# Reading an antibody interface on RecX

A lone tyrosine, the only aromatic residue in the site, sat on a helix among charged, polar and small nonpolar neighbours. It belonged to the target, the regulatory protein RecX from Pseudomonadaceae, and the binder facing it was an antibody Fv. Every structure and binding outcome here was computed, and none was measured.

Target sequence: MADIDPDQQRRECEARYWLKRGFTSKEKVAELEKLLTSTRGANGVAYLVEEMRRQWGRRAEWLGGRNG

Starting design: VH: QVQLVQSGAEVKKPGSSVKVSCKASGYTFKSYILHWVRQAPGQGLEWMGIILPYSGNAYYNQRFKGRVTITADESTSTAYMELSSLRSEDTAVYYCARSSGYLMSFAYWGQGTLVTVSS VL: DIVMTQTPLSLSVTPGQPASISCRSSQSVIYNGSFDALHWYLQKPGQSPQLLIYKASNRFSGVPDRFSGSGSGTDFTLKISRVEAEDVGVYYCMQSFKDPPTFGQGTKLEIK

Structure prediction before any mutation:
Amino acid sequence: MADIDPDQQRRECEARYWLKRGFTSKEKVAELEKLLTSTRGANGVAYLVEEMRRQWGRRAEWLGGRNG
Amino acid sequence: QVQLVQSGAEVKKPGSSVKVSCKASGYTFKSYILHWVRQAPGQGLEWMGIILPYSGNAYYNQRFKGRVTITADESTSTAYMELSSLRSEDTAVYYCARSSGYLMSFAYWGQGTLVTVSS
Amino acid sequence: DIVMTQTPLSLSVTPGQPASISCRSSQSVIYNGSFDALHWYLQKPGQSPQLLIYKASNRFSGVPDRFSGSGSGTDFTLKISRVEAEDVGVYYCMQSFKDPPTFGQGTKLEIK
């Protein structure tokens, strides 16, 4: 459901942050997962990566050389 | 619509291995995490591990460390769970499940695969 | 591992009456200081589990509004305002805050 949710906003902002830093390929995303797993666990990494996939699919809405 | 269809029931001997498949349809396979959860007869649910299909990385419940391997094949939209060194305690229904997108809340479940381990 | 404890383990309810199920976690499940990583499932007889409530209080798509979740931190409650025959099954809470995700032992709901 599309309720305003401060956590969802933070999640989306973070996902866009990593995507803008070039974490857009299988190899780079796998690297990011390994980097973050020790601090976030599998659950936390999964939470971020799922949002990154959604935001990548929606990149036309925010990607264009500006903050999305 | 999202569908997860699992391979059929299996009867195995102690010490052998089983590989259960989970074929996904109705969504972009690589965009969602798949989980494996098992349920012994008359018992509760136990999380086994996950596969992140885009990267291919898998993460496991440490109590299965060394015995479970989870993989995914993007070309067939299929995930696999292999459990080795089977014991009678591994008799259970094995489920694959897809996340809802909200922190591993499991929105869509396969029909389950009964694995019976008996001598 | 975080231990999830459900009470009661069994519940017999007259149709149309309310039901309440408690879930307690052995430690706080607040994720990023933001929300509770606590979810509720129903497993109807002979079926796979189905998601009812995610993040403590959010109803999943298609779940009737007679189901509600509340609580925070370590203490959570699932309520059914008026039990119907289709609500029969086993209810599980689950935390996804820390690896491994863990489930409560289940609460069997029956119609009397």

Numbering runs sequentially along each chain, without an antibody scheme. Binder residues are marked VH or VL, and unmarked residues belong to RecX. Each candidate was made from, and compared with, the best design so far, called the incumbent.

## The VH loops and the RecX helices

VH Tyr54Leu, in CDR-H2, weakened predicted binding and was dropped. The tyrosine had hydrogen-bonded to the backbone of Thr24 and Lys26 while lying against Ser25, Lys26, Val29 and Arg53. Leucine kept only Val29, and the salt bridge from framework residue VH Glu74 to Lys26 also disappeared. A shorter side chain with no hydroxyl probably could not span this patch.

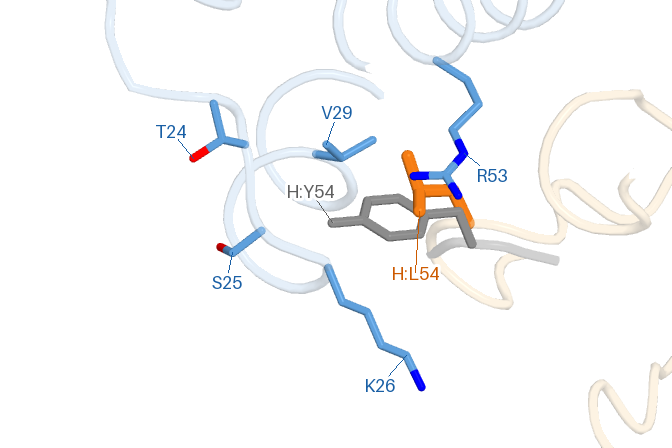
VH Tyr54Leu, with the old side chain in gray, the new one in orange, and RecX Thr24, Ser25, Lys26, Val29 and Arg53 in blue. Here and below, any dashes link polar atoms that lie close in one sampled model; the text counts only contacts that most of the models share.

VH Leu103Gly, in CDR-H3, strengthened predicted binding and became the incumbent. Leucine had rested against Asn43 and Tyr47, whereas glycine made a backbone hydrogen bond to Tyr47. VL Asp99 also gained a hydrogen bond to Asn43. Removing the side chain may have let the loop settle into a better position, outweighing the lost packing.

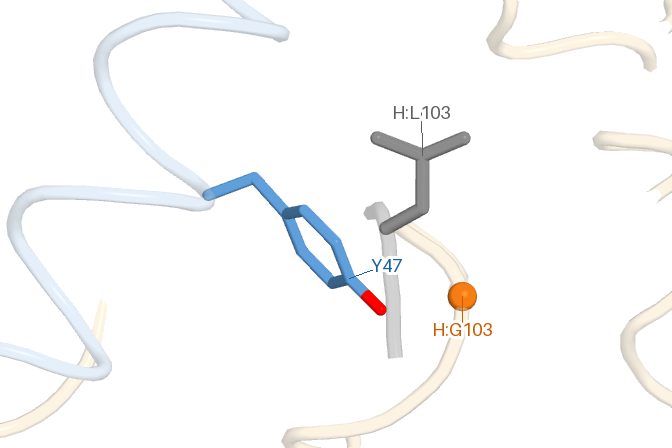
VH Leu103Gly beside Tyr47, with the old binder laid onto the new pose.

With VH Gly101Ala, in the same loop, predicted affinity fell, so glycine stayed. Its backbone hydrogen bond to Arg11 gave way to faint contact with Gln8 and Arg11, and the bond from VH Gly103 to Tyr47 vanished too. The added methyl group may have shifted the loop without offering anything in return.

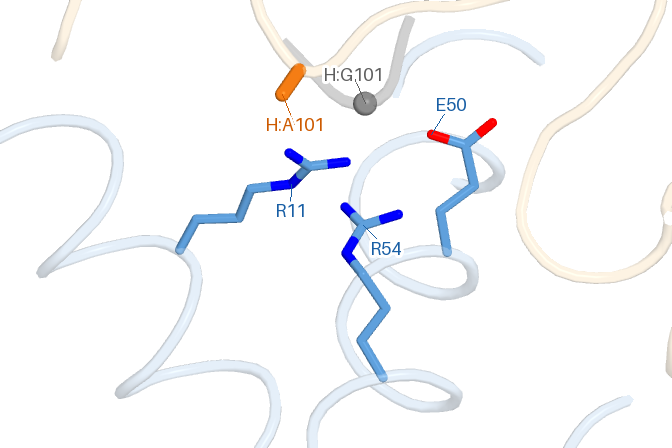
VH Gly101Ala with Arg11, Glu50 and Arg54.

The predicted effect of VH Ile33Ser, in CDR-H1, was positive, and the mutation was carried forward. Isoleucine had leaned on Ala46 and Glu50. Serine gave up that packing but kept the backbone hydrogen bond to Glu50 and added one from its side chain. A small hydroxyl group plausibly suited the carboxylate better than a branched hydrocarbon did.

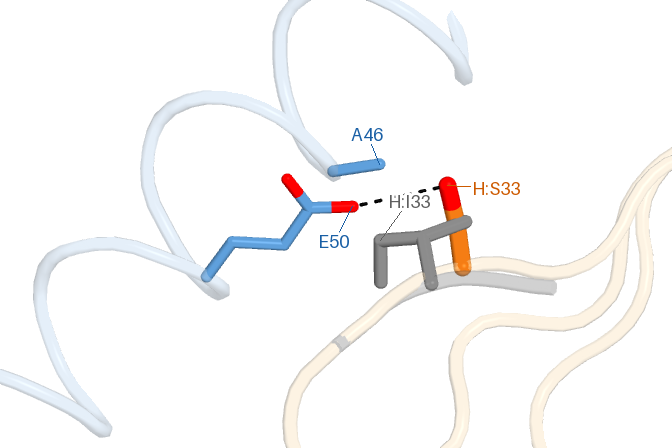
VH Ile33Ser next to Ala46 and Glu50.

## Around Asn43

VH Lys30Thr + VL Pro101Asn raised predicted affinity, and both joined the incumbent. In CDR-L3, asparagine replaced proline's packing against Asn43 with a hydrogen bond, as suits a pair of amides. In CDR-H1, the lysine had no stable contact, though in the starting design it lay near the similarly charged Arg53; threonine just grazed that arginine. Better hydrogen bonding or less repulsion could have helped, but neither mutation was tested alone.

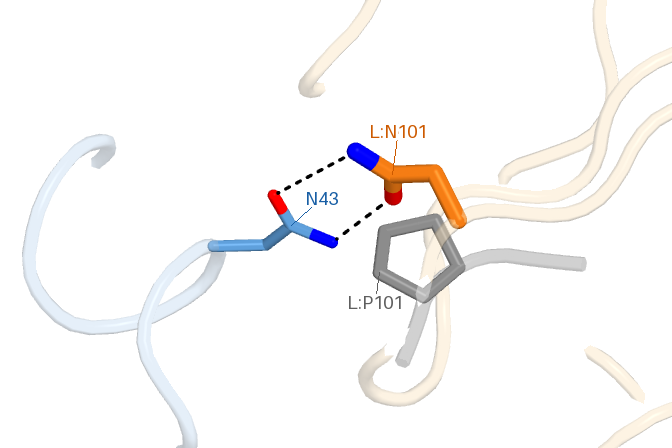
VL Pro101Asn beside Asn43.

VH Met104Leu, in CDR-H3, left predicted binding about the same and was not kept. Leucine lay against Asn43 and Tyr47 just as methionine had, suggesting that either nonpolar side chain could cover this surface.

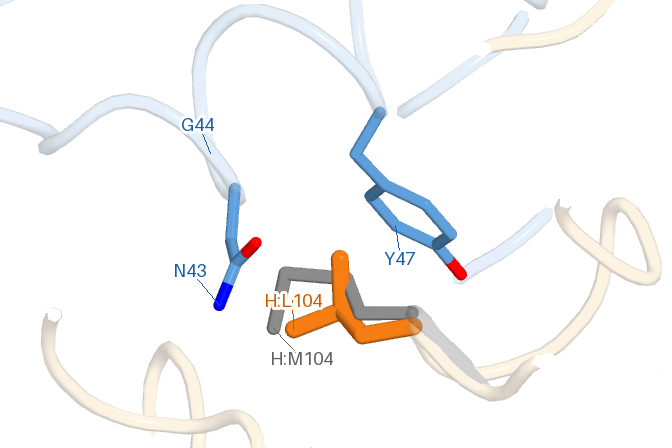
VH Met104Leu with Asn43, Gly44 and Tyr47.

The predicted effect of VH Met104Asn was neutral, and methionine stayed. Asparagine still touched Tyr47 and exchanged packing against Asn43 for a hydrogen bond to its backbone. The position apparently accepted polar as well as nonpolar side chains of moderate size.

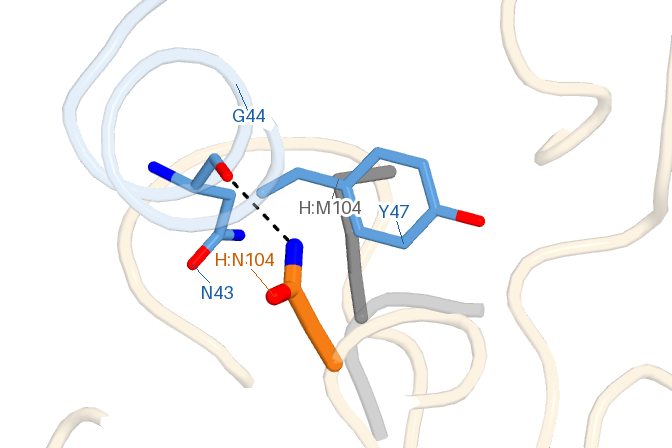
VH Met104Asn with Asn43, Gly44 and Tyr47.

## The N-terminal helix and Tyr47

The modelled interaction got weaker with VH Tyr32Ser + VL Ser34Gly, and the pair was discarded. In CDR-H1, the tyrosine had lain against Arg54, while serine only brushed Glu50. In CDR-L1, glycine lost serine's hydrogen bond to Arg10. The backbone bond from VH Gly101 to Arg11 also went. Losing these arginine contacts probably mattered, although the cost could not be divided between the mutations.

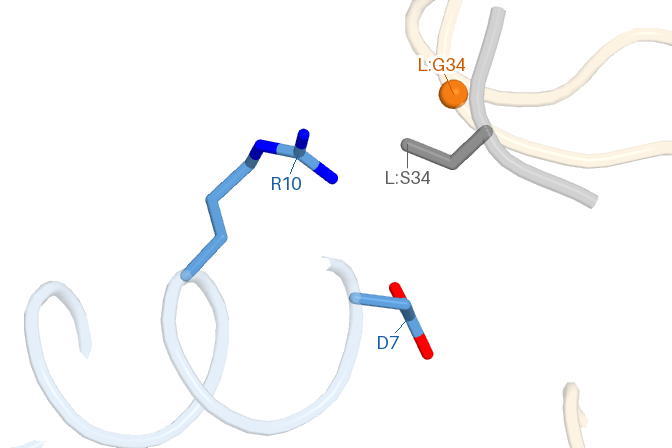
VL Ser34Gly near Asp7 and Arg10.

Predicted affinity held steady with VL Phe35Trp, in CDR-L1, so the incumbent stood. Tryptophan preserved the ring's packing against Asp7 and Tyr47 and added a hydrogen bond to Asp7. The contacts did not explain why that bond brought no benefit.

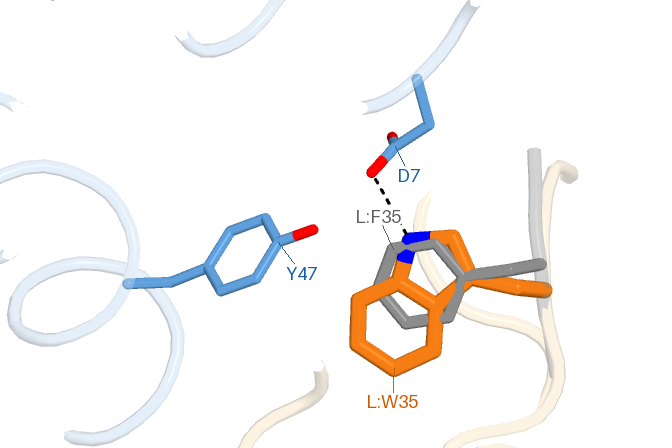
VL Phe35Trp with Asp7 and Tyr47.

VH Tyr102Ile, in CDR-H3, made little difference to predicted binding and was set aside. Tyrosine had scarcely reached Tyr47, and isoleucine only skimmed Arg11 and Tyr47. There was presumably little interaction here to lose.

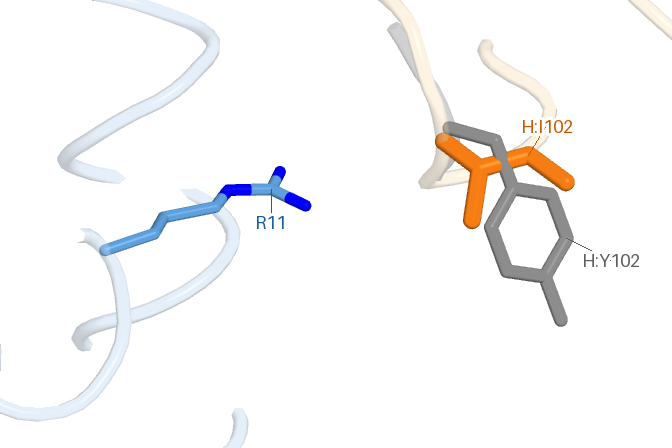
VH Tyr102Ile near Arg11.

## From Thr37 to Asn43

By the model, VL Asp99Asn, in CDR-L3, was about as likely to bind as the incumbent, which stayed. Aspartate had sat against Gly41 and Ala42 and hydrogen-bonded to the Ala42 backbone. Asparagine made only glancing contact with Ala42 and Asn43, so those interactions seemed dispensable.

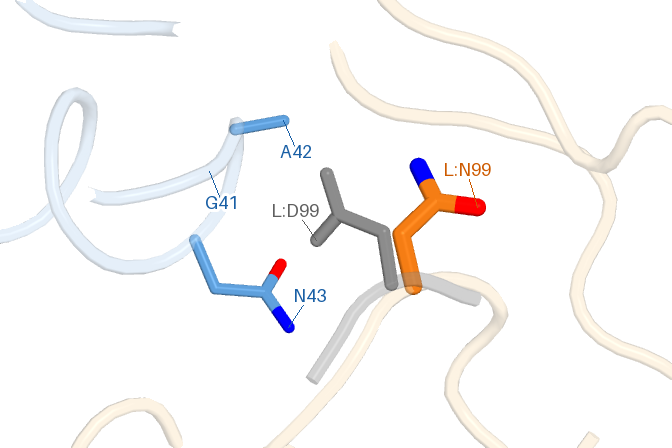
VL Asp99Asn with Gly41, Ala42 and Asn43.

VH Tyr59Asp, in CDR-H2, had a neutral predicted effect and was not adopted. Aspartate retained the contact with Ala42 but lost tyrosine's packing and hydrogen bond at Thr37. That threonine probably contributed little, despite the close fit.

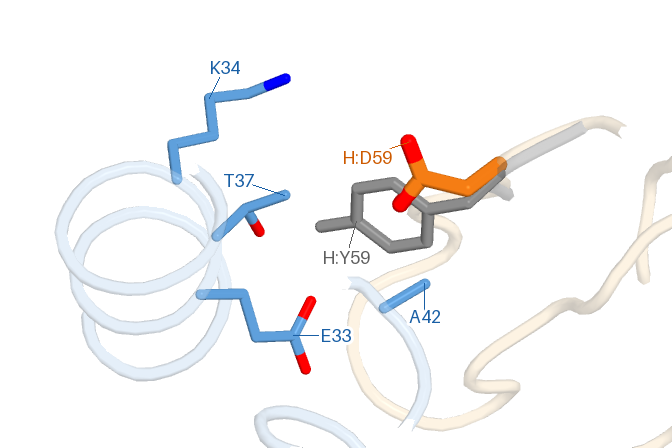
VH Tyr59Asp with Glu33, Lys34, Thr37 and Ala42.

With VL Ser96Leu, in CDR-L3, the modelled interaction was essentially unchanged, and serine remained. The hydrogen bond to Asn43 came from the binder's backbone and survived the swap. Leucine added packing against Asn43, perhaps offset by VL Asp99 losing its packing against Ala42.

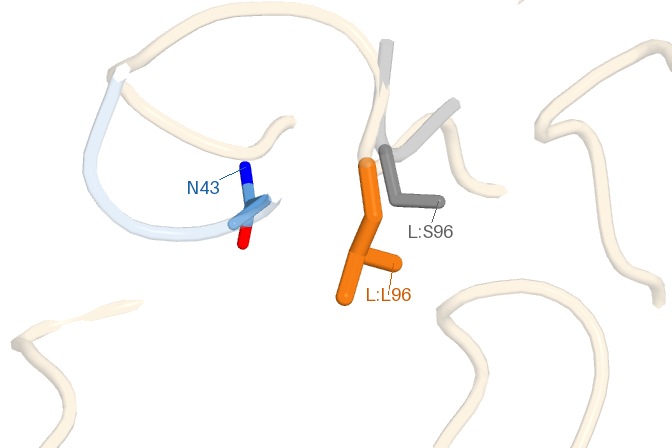
VL Ser96Leu beside Asn43.

## The Thr24 to Glu33 stretch and the helix bearing Glu50

VH Tyr54Met + VL Tyr31Met was less likely to bind, by the model, and was dropped. In CDR-H2, methionine kept only Val29 and lost the backbone bonds to Thr24 and Lys26. In CDR-L1, old and new residues alike hardly reached Gly44. The resemblance to VH Tyr54Leu pointed to the VH mutation, though this pair did not isolate it.

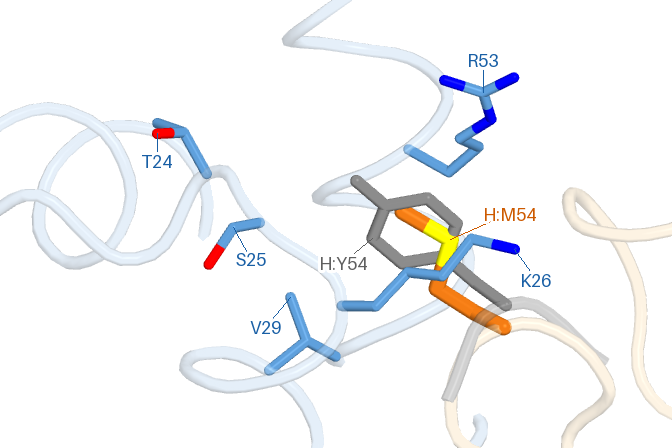
VH Tyr54Met with Thr24, Ser25, Lys26, Val29 and Arg53.

VH Gly101Glu + VL Asp99Met left predicted affinity level, and neither was retained. Glutamate kept the backbone hydrogen bond to Arg11 and added another to Arg54, while methionine lost aspartate's hold on Gly41 and Ala42. Glycine was therefore not the only workable residue at VH position 101. A negative charge may have been tolerated among the arginines, although no salt bridge appeared there.

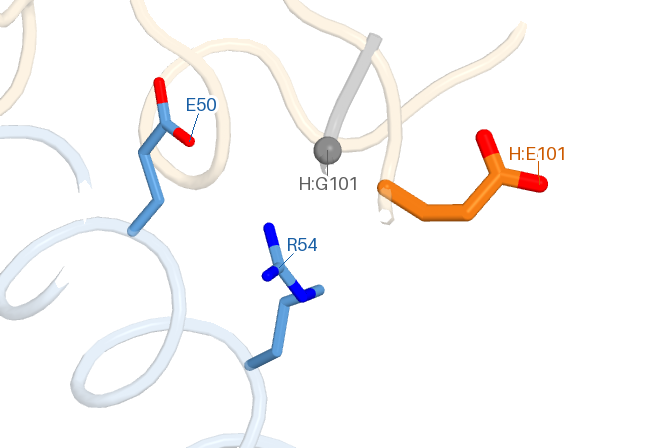
VH Gly101Glu near Glu50 and Arg54.

Predicted binding was much the same with VH Ser33Asn + VL Tyr31Gln, leaving the incumbent in place. Asparagine lost serine's side-chain bond to Glu50 but kept the backbone bond, rested against that glutamate and hydrogen-bonded to the Ala46 backbone. Glutamine traded a marginal contact with Gly44 for one with Tyr47. One small polar residue seemed able to stand in for another at VH position 33.

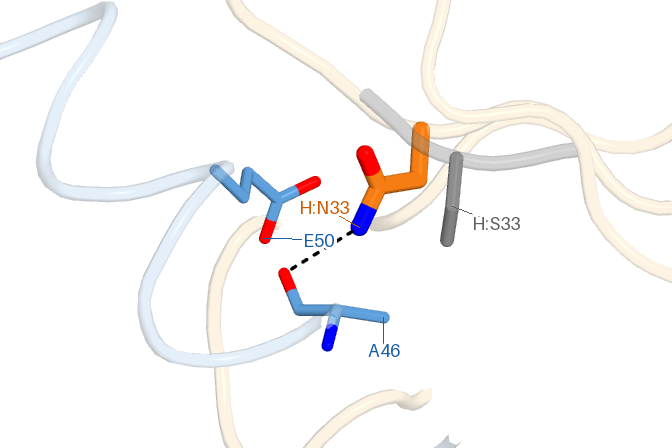
VH Ser33Asn next to Ala46 and Glu50.

With VH Tyr54Leu + VH Asn57Ala, both in CDR-H2, predicted affinity fell sharply, and the pair was rejected. Leucine touched Lys26, Val29 and Arg53 but could not replace tyrosine's hydrogen bonds. Alanine lost asparagine's bonds to Glu33 and the Ala30 backbone. The drop exceeded that of VH Tyr54Leu alone, suggesting that the asparagine mattered too, although the single mutation had been made in an earlier incumbent.

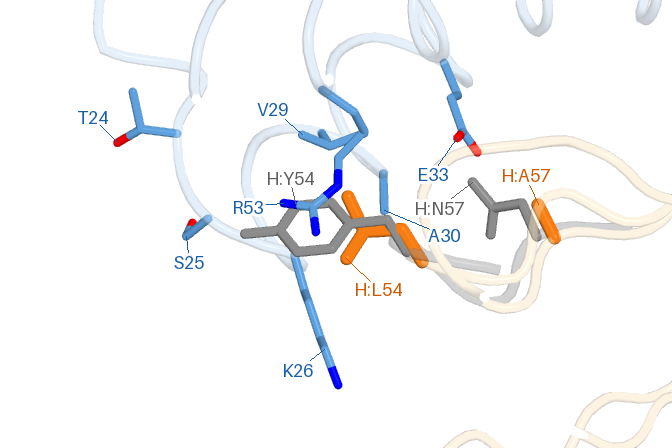
VH Tyr54Leu + VH Asn57Ala with Thr24, Lys26, Val29, Ala30, Glu33 and Arg53.

The predicted effect of VH Gly101Tyr + VL Asp99Trp was negative, so the incumbent held. Tyrosine kept the backbone bond to Arg11 and gained both a backbone bond and packing at Arg54. Tryptophan retained only packing against Ala42, and elsewhere VH Leu52 lost contact with Val45 and Val49. Two bulky rings may have shifted the fit, but the mixed gains and losses gave no clear explanation.

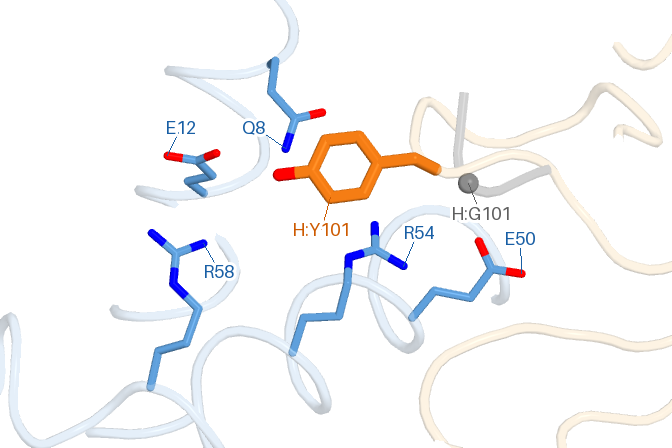
VH Gly101Tyr with Gln8, Glu12, Glu50, Arg54 and Arg58.

## The whole interface

The best design carried VH Lys30Thr + VH Ile33Ser + VH Leu103Gly + VL Pro101Asn. Its predicted binding was far stronger than that of the starting design, and its interface was modelled with confidence.

Final design: VH: QVQLVQSGAEVKKPGSSVKVSCKASGYTFTSYSLHWVRQAPGQGLEWMGIILPYSGNAYYNQRFKGRVTITADESTSTAYMELSSLRSEDTAVYYCARSSGYGMSFAYWGQGTLVTVSS VL: DIVMTQTPLSLSVTPGQPASISCRSSQSVIYNGSFDALHWYLQKPGQSPQLLIYKASNRFSGVPDRFSGSGSGTDFTLKISRVEAEDVGVYYCMQSFKDPNTFGQGTKLEIK

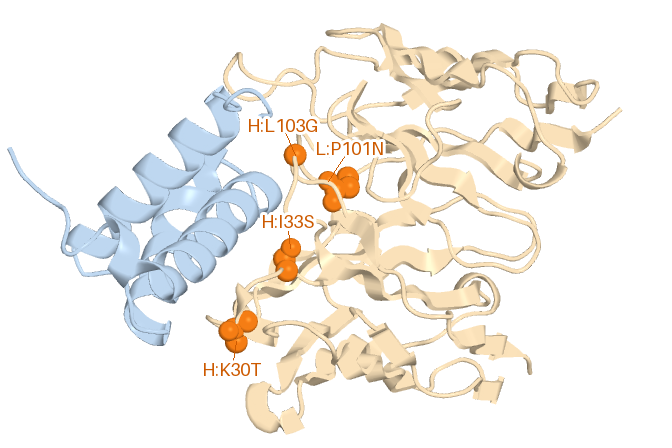
The final complex, with RecX in pale blue, the binder in pale orange and the side chains that differ from the start as orange spheres.

Against RecX, the predictions favored well-placed hydrogen bonds over added bulk. CDR-H2 appeared to anchor the interface, with VH Tyr54 supplying a ring and a hydroxyl for the patch around Thr24 and Lys26, probably supported by the amide of VH Asn57 at Ala30 and Glu33. They also favored a small polar residue at VH 33, facing Glu50, and glycine over leucine at VH 103, beside Tyr47. VH Thr30 and VL Asn101 were supported only as a pair, as was keeping VH Tyr32 and VL Ser34 against their arginines.

The substitutions tried singly at VH 59, 102 and 104 and at VL 35, 96 and 99 left predicted binding about the same. The changes to avoid, by the model, were aliphatic replacements for VH Tyr54, especially together with loss of VH Asn57, alanine at VH 101, and large aromatic rings at VH 101 and VL 99 together.